The target is the YgjP-like metallopeptidase domain-containing protein of bacterium 1XD42-8.

Target sequence: MQINLSGNKYTVEKKPNRIVLTAPEGATTEGKEQALTEWYRTELKRVLKPVFDDCKTRTGIDAEEVRIKKMKTRWGTCNIEKRRIWVNLQLVKKPPECLEYIIIHELVHLIESTHTNRFSALVEEHCPTWKDAKKLLTELPLDYIEKGDIFGDEE

Starting binder sequence: QYYDYDWVKLVIYTDKNGKKNFVEVYKDKDGKEKIMFYPDDDEDDGLNMKDYDDLSEEEKKKVLEILQ

Structure prediction before any mutation:
């Protein structure tokens, strides 16, 4: 039997003013939602790589890795012993300066573990727009994405 | 800039074994078409993506089949 691509395929395409999801026949709402989650995860990874490298260069603070996790109560976290930072998946829905701020914030934790005056000074030095980013992060997570997400079944 | 492209296409393919494969096609800042492969998502993922040119020959064949 010759079955080439007999599995399930979703396609997500970003166009200038919309996102188009192409789902297989019979796709459930849950399947479509998971595909969009994977789209956002992949998009965040693509954006995160250059931003993380840039933040390391600008701060001079080295971290072993950055990972993505969906979090309910925080935008990022840092494991100082492993020199690993985590960023929230929902940052993909926020303006790019929010991601930059969170990365710098977590990198600074590698040299100043608590939120001291020195911590704040270091964040300000490396991310002078931090107040604007923090304000955006206290708003509803979808304020950035108000353009229509178009879910299309293509034939 | 270096992380924001005008056009991106992602194909999410789940094979018969339930393994997900993520293949992204985009144009870089020079207008050259690029293909990025993201390995199976079985844990909290780090930056584990691979450029097509760095893939093994088997991985390249799989990616091209997925993109058809």
């Amino acid at each position: 039997m010759q079955i080439n691509l007999s599995g399930n395929k979703y396609t997500v395409e970003k166009k200038p003013n919309r996102i188009v999801l192409t789902a297989p026949e019979g796709a459930t709402t849950e399947g479509k939602e998971q595909a969009l989650t994977e789209w956002y995860r992949t998009e965040l990874k693509r954006v995160l790589k250059p931003v993380f490298d840039d933040c390391k260069t600008r701060t001079g603070i080295d971290a072993e890795e950055v990972r993505i996790k969906k979090m309910k109560t925080r935008w990022g976290t840092c494991n100082i012993e492993k020199r690993r930072i985590w960023v929230n998946l929902q940052l993909v829905k926020k303006p790019p300066e929010c991601l930059e701020y969170i990365i710098i914030h977590e990198l600074v934790h590698l040299i100043e573990s608590t939120h001291t005056n020195r911590f704040s000074a270091l964040v300000e030095e490396h991310c002078p727009t931090w107040k604007d980013a923090k304000k955006l992060l206290t708003e509803l997570p979808l304020d950035y994405i108000e353009k229509g997400d178009i879910f299309g079944d293509e034939e | 800039q270096y992380y924001d492209y005008d056009w991106v296409k992602l194909v999410i393919y789940t094979d018969k074994n339930g393994k997900k494969n993520f293949v992204e096609v985009y144009k870089d800042k020079d207008g050259k078409e690029k293909i990025m492969f993201y390995p199976d998502d079985d844990e909290d993922d780090g930056l584990n993506m691979k450029d097509y040119d760095d893939l093994s020959e088997e991985e390249k064949k799989k990616v091209l089949e997925i993109l058809q």

All structures and effects on binding described here are computed, not measured.

## Design 1

The starting binder receives I12Y, K20L and D44W. Ile12 pairs its backbone with target Tyr10 and packs against Tyr10 and Ala35. Lys20 grazes target Gln34 and Glu38, and Asp44 grazes target Arg41.

The predicted effect on affinity is strongly detrimental. No reliable complex emerges, perhaps because the two new aromatic rings need more room than these sites offer. The starting binder remains the template.

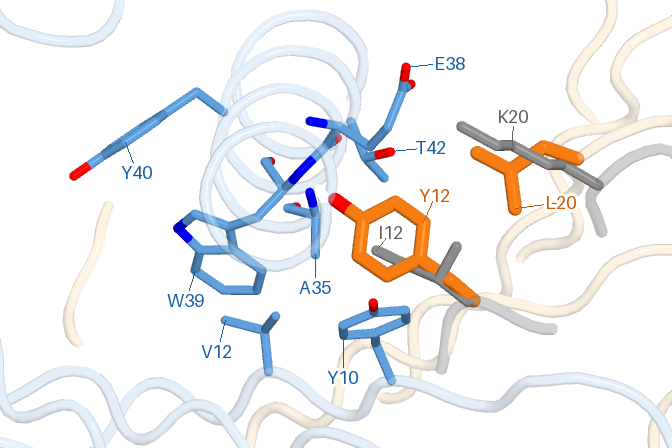
I12Y and K20L overlaid on the template pose near target Tyr10, Ala35 and Glu38, with old side chains gray, new ones orange and target residues blue. Each close-up shows one of several predicted models, with close polar atoms joined by dashes; the text counts only contacts that most of the models share.

## Design 2

The mutations are V8I, K9P and N21Q. On the binder's first strand, Val8 pairs with target Lys14 and touches Trp39, while Lys9 rests on target Thr11. Asn21 has no lasting target contact.

If these were made, binding would probably be severely compromised. The model cannot place the binder convincingly. Proline lacks a backbone NH and may distort the pairing strand.

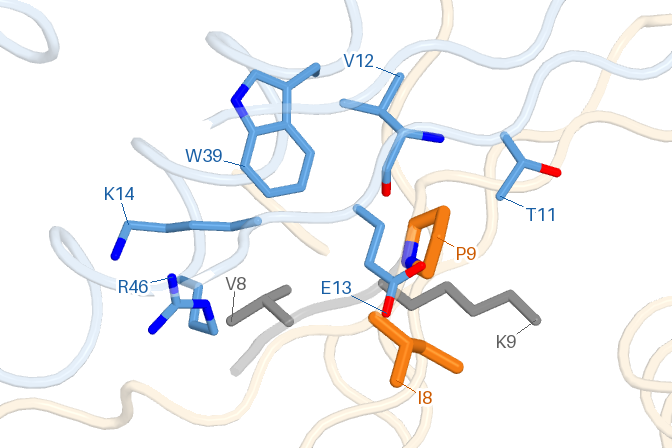
V8I and K9P on the template pose, near target Thr11, Lys14 and Trp39.

## Design 3

This design combines Y13L, Y38W and E43A. Tyr13 lies against target Leu5 and Gly7, hydrogen-bonding to the latter's backbone. Tyr38 packs against target Thr42 and Lys45, and Glu43 makes no steady contact.

Should these be made, recognition of the target is expected to deteriorate sharply. The pose becomes uncertain. Leucine cannot supply tyrosine's hydrogen bond, and tryptophan may crowd the target helix.

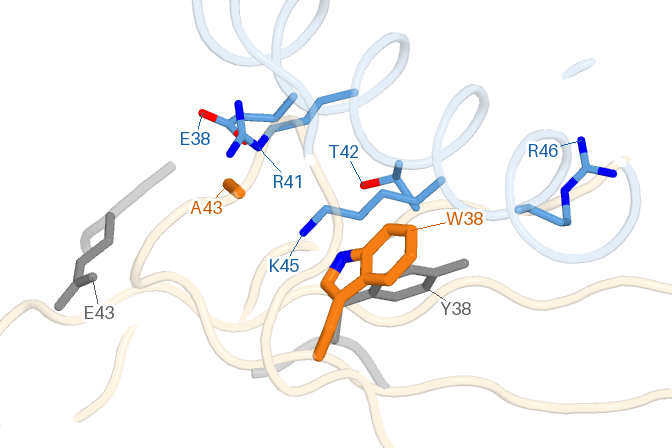
Y38W and E43A on the template pose, near target Thr42 and Lys45.

## Design 4

V11T changes a first-strand valine that touches target Lys9. K20R changes the second-strand lysine that grazes target Gln34 and Glu38.

As far as binding goes, the pair is predicted to be beneficial. Binder Thr11 contacts both Lys9 and Thr11 of the target, and Arg20 forms a salt bridge with target Glu38. Arginine's broad guanidinium group suits a carboxylate, although either mutation could supply the gain. This design becomes the template.

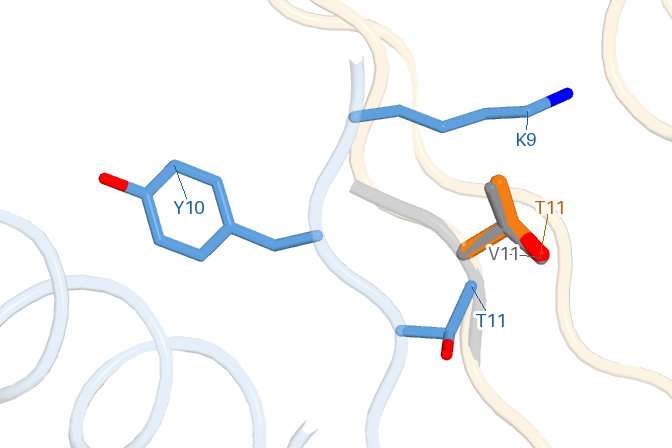
V11T beside target Lys9, Tyr10 and Thr11.

## Design 5

The mutations are V8Q, E24D and E43P. Val8 pairs with target Lys14 and touches Trp39. In this template, Glu24 and Glu43 form salt bridges with target Arg46 and Arg67, respectively.

Modelled affinity turns out higher. Gln8 keeps valine's contacts and adds a hydrogen bond to target Trp39, Asp24 lies against target Thr42, and the Pro43 backbone bonds to target Lys45. Both original salt bridges disappear, but binder Asp42 and Asp44 now pair with target Arg67 and Arg41. Proline may hold the acidic loop in a suitable shape. This design becomes the template.

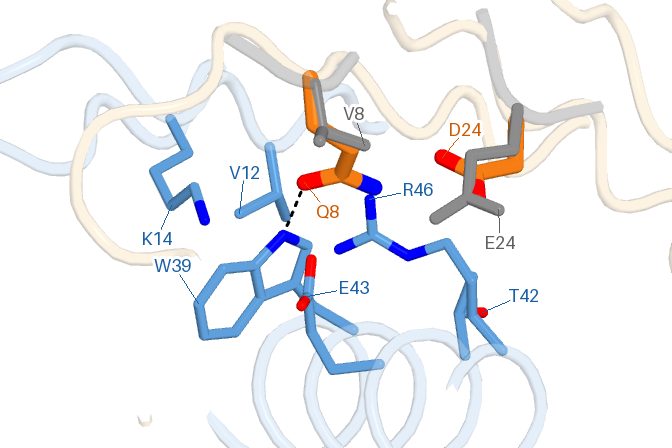
V8Q and E24D near target Lys14, Trp39, Thr42 and Arg46.

## Design 6

D45N and G46P alter that loop. The Asp45 backbone bonds to target Lys45, and Gly46 pairs with the backbone of target Val66.

The computed effect on affinity is strongly detrimental, with no dependable pose. Proline lacks glycine's flexibility and backbone NH, which may prevent the pairing. Asparagine also removes a negative charge facing a basic surface.

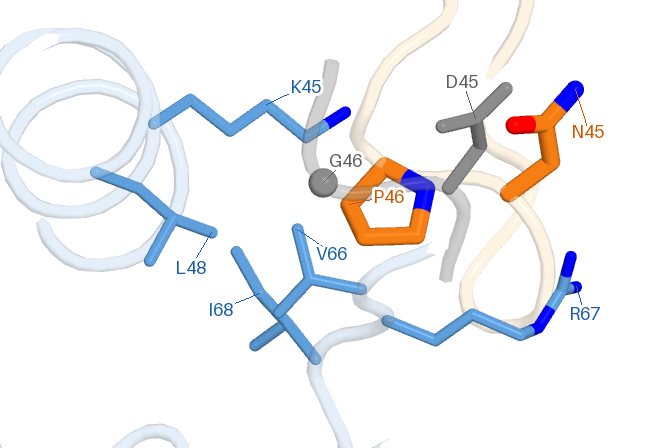
D45N and G46P on the template pose, near target Lys45 and Val66.

## Design 7

Y26M is combined with D45N and G46P. Tyr26, on the second strand, packs against target Arg46, while Asp45 and Gly46 bond to target Lys45 and Val66.

With these mutations, binding would probably be greatly compromised. The binder again has no clear placement. The loop mutations suffice for such a loss, so little is learned about methionine.

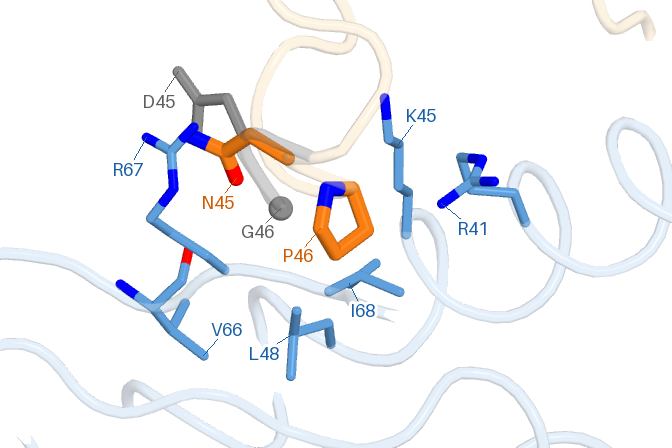
D45N and G46P on the template pose, near target Arg41, Lys45 and Val66.

## Design 8

This design carries K9N and D44W. Lys9 contacts target Thr11 and Glu13. Asp44 now forms a salt bridge with target Arg41, pairs with the Ile68 backbone and touches Trp86.

Should both be made, predicted recognition deteriorates steeply. No trustworthy complex forms. Tryptophan cannot keep the salt bridge and also appears in Design 1, making it a suspect, though it is never tested alone.

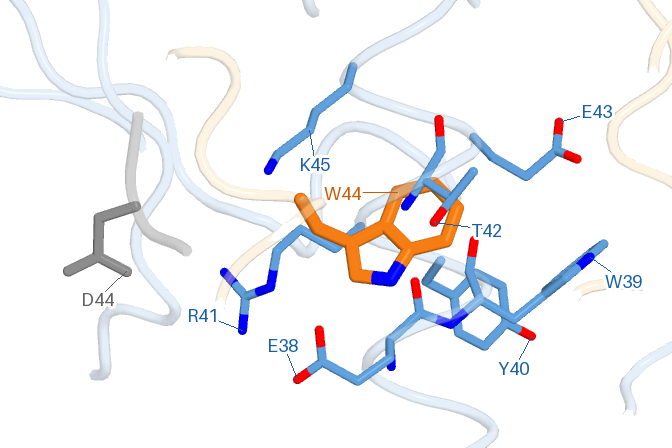
D44W on the template pose, near target Arg41 and Lys45.

## Design 9

R20K restores lysine where Arg20 pairs with target Glu38. Y38F removes the hydroxyl from a third-strand ring lying against target Thr42 and Lys45.

For modelled binding, the pair is detrimental. Phe38 keeps both packing contacts, whereas Lys20 loses the salt bridge and only brushes target Gln34. This agrees with Design 4 in suggesting that arginine matters, although the missing hydroxyl may contribute. The template is retained.

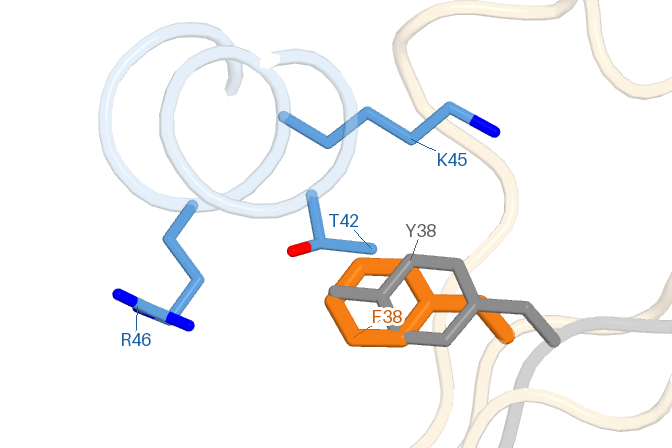
Y38F beside target Thr42, Lys45 and Arg46.

## Design 10

The mutations are D6L, I12T and N48E. Asp6 skims target Lys14, and Asn48 hydrogen-bonds to target Lys45. Ile12 pairs with target Tyr10 and packs among Tyr10, Ala35 and Glu38.

Predicted affinity turns out far lower, and the pose is unresolved. Threonine may be too small and polar for the site isoleucine fills, just as tyrosine may be too large.

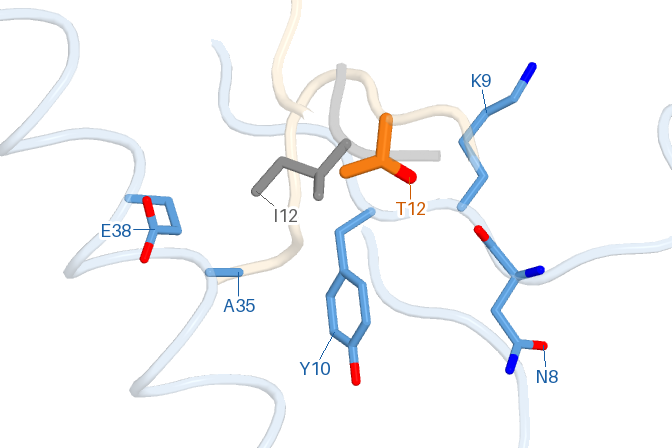
I12T on the template pose, near target Tyr10, Ala35 and Glu38.

## Design 11

This design combines Q8T, Y26L and P43R. Gln8 bonds to target Lys14 and Trp39, Tyr26 rests on target Arg46, and the Pro43 backbone bonds to target Lys45.

The expected effect on affinity is severely detrimental. The model finds no credible arrangement. Threonine may not reach as glutamine does, and arginine brings positive charge toward a basic patch.

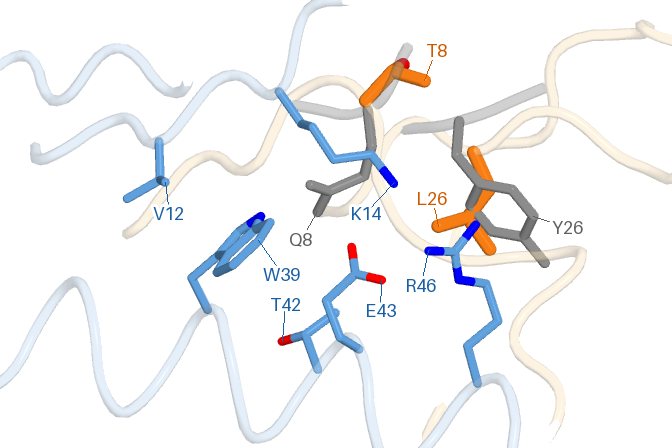
Q8T and Y26L on the template pose, near target Trp39 and Arg46.

## Design 12

The mutations are Y3F, K9L and E65W. Tyr3, near the binder's N-terminus, touches target Val47, and Lys9 contacts target Thr11 and Glu13. Glu65, in the binder's helix, skims target Leu5.

If these were made, binding would probably be badly compromised. No pose is well supported, and the contacts identify no cause. Losing lysine's charge near target Glu13 is one possibility.

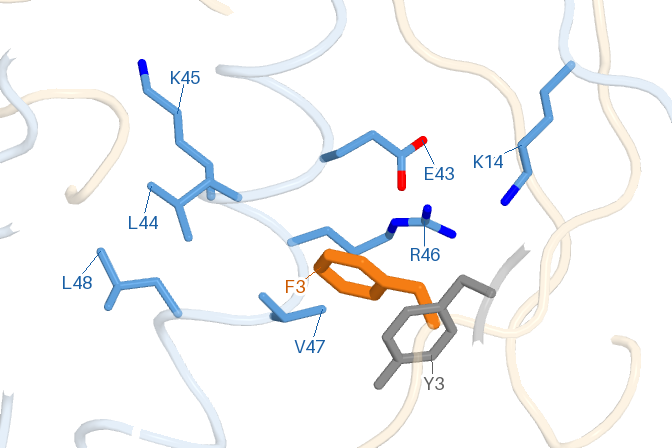
Y3F on the template pose, near target Arg46 and Val47.

## Design 13

This design carries Y13E, P43K and E65L. Tyr13 covers target Leu5 and Gly7, Pro43 bonds to target Lys45, and Glu65 skims target Leu5.

Should these be made, recognition is predicted to deteriorate. Glu13 only brushes target Asn8 and Lys9, and Leu65 has no steady contact. The Lys43 backbone bonds to target Arg67, while binder Asp42 and Asp44 lose their salt bridges and Asp45 gains one with target Arg41. Lost aromatic packing and the rearranged loop could both contribute.

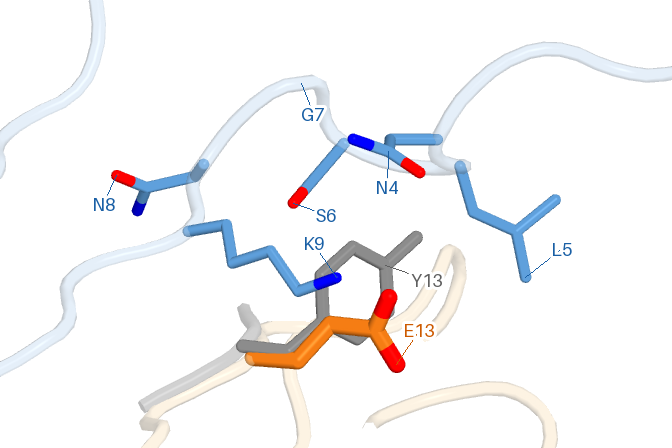
Y13E near target Leu5, Gly7, Asn8 and Lys9.

## Design 14

The mutations are Y5E, L10Q and Y26Q. Tyr5 grazes target Lys14, and Tyr26 lies on target Arg46. Leu10 pairs with target Val12 and packs against Trp39 and Thr42.

As far as predicted binding goes, the set is highly detrimental. The binder has no reliable position. All three substitutions increase polarity, which probably suits the site beside target Trp39 least.

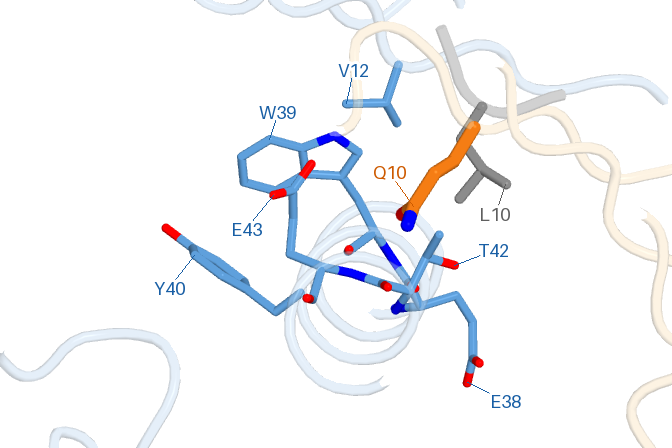
L10Q on the template pose, near target Val12, Trp39 and Thr42.

## Design 15

This design combines Y2H, T11R and F22L. Tyr2 touches target Pro96, Thr11 contacts target Lys9 and Thr11, and Phe22 packs against target Glu38.

Computed affinity turns out much lower. His2 shifts to target Pro95, and Leu22 only grazes target Thr42. Arg11 hydrogen-bonds to target Thr11 but sits close to the like-charged Lys9. Binder Trp7 and Ile12 lose contact with target Glu13 and Glu38, respectively. Repulsion and reduced packing are plausible causes.

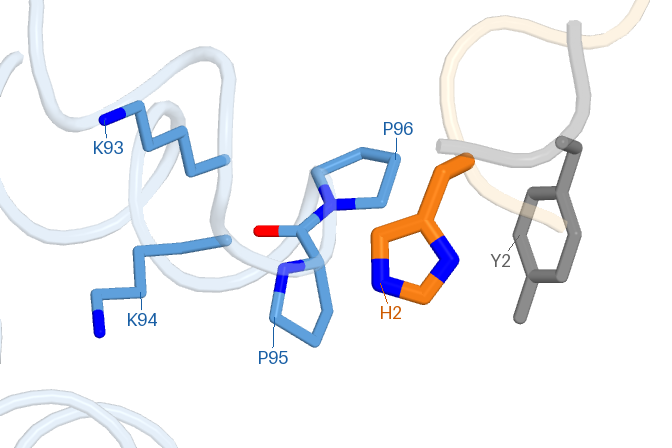
Y2H near target Pro95 and Pro96.

## Design 16

N21Y, D24L and Y26M all fall on the second strand. Asn21 has no steady contact, Asp24 touches target Thr42, and Tyr26 rests on target Arg46.

The predicted effect on affinity is beneficial. Leu24 and Met26 keep the same partners, and Tyr21 makes no lasting contact. Binder Glu65 now packs against target Leu5, while Gln8 loses its hydrogen bond to target Trp39. Nonpolar side chains may fit the target helix better, but the contacts do not clearly explain the gain. This design becomes the template.

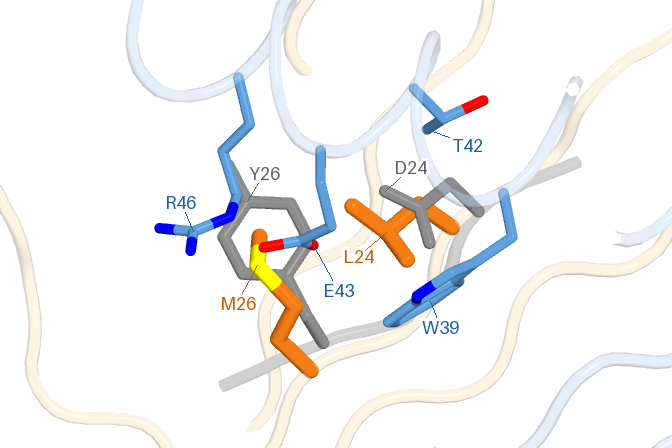
D24L and Y26M near target Thr42 and Arg46.

## Final design and target preferences

Design 16 is the best overall, with a confidently modelled interface and much better predicted binding than the start. It carries V8Q, V11T, K20R, N21Y, E24L, Y26M and E43P.

Final binder sequence: QYYDYDWQKLTIYTDKNGKRYFVLVMKDKDGKEKIMFYPDDDPDDGLNMKDYDDLSEEEKKKVLEILQ

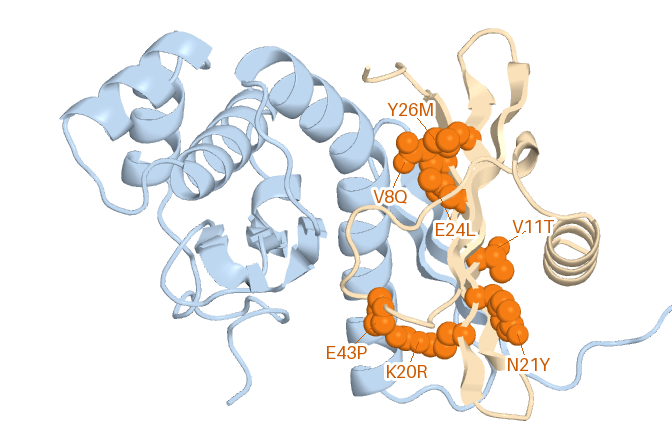
The final complex, with the target pale blue, the binder pale orange and side chains that differ from the start as orange spheres.

Because mutations were tested in groups, preferences at single positions are inferences. The predictions favor an intact strand that pairs binder positions 8, 10, 12 and 14 with target Lys14, Val12, Tyr10 and Asn8. Along it, they favor glutamine at 8, lysine at 9, medium-sized hydrophobic residues at 10 and 12, a small neutral residue at 11 and tyrosine at 13.

Against the target helix, the preferred binder residues are Arg20 and Phe22 at Glu38, Leu24 and Tyr38 at Thr42, and Met26 at Arg46. The binder loop does best with Pro43, a flexible Gly46 beside target Val66, and aspartates at 42 and 44 facing target Arg67 and Arg41.

The predictions disfavor proline at binder positions 9 and 46, tryptophan at 44, polar replacements at 10 and 12, and positive charge at 11 or 43.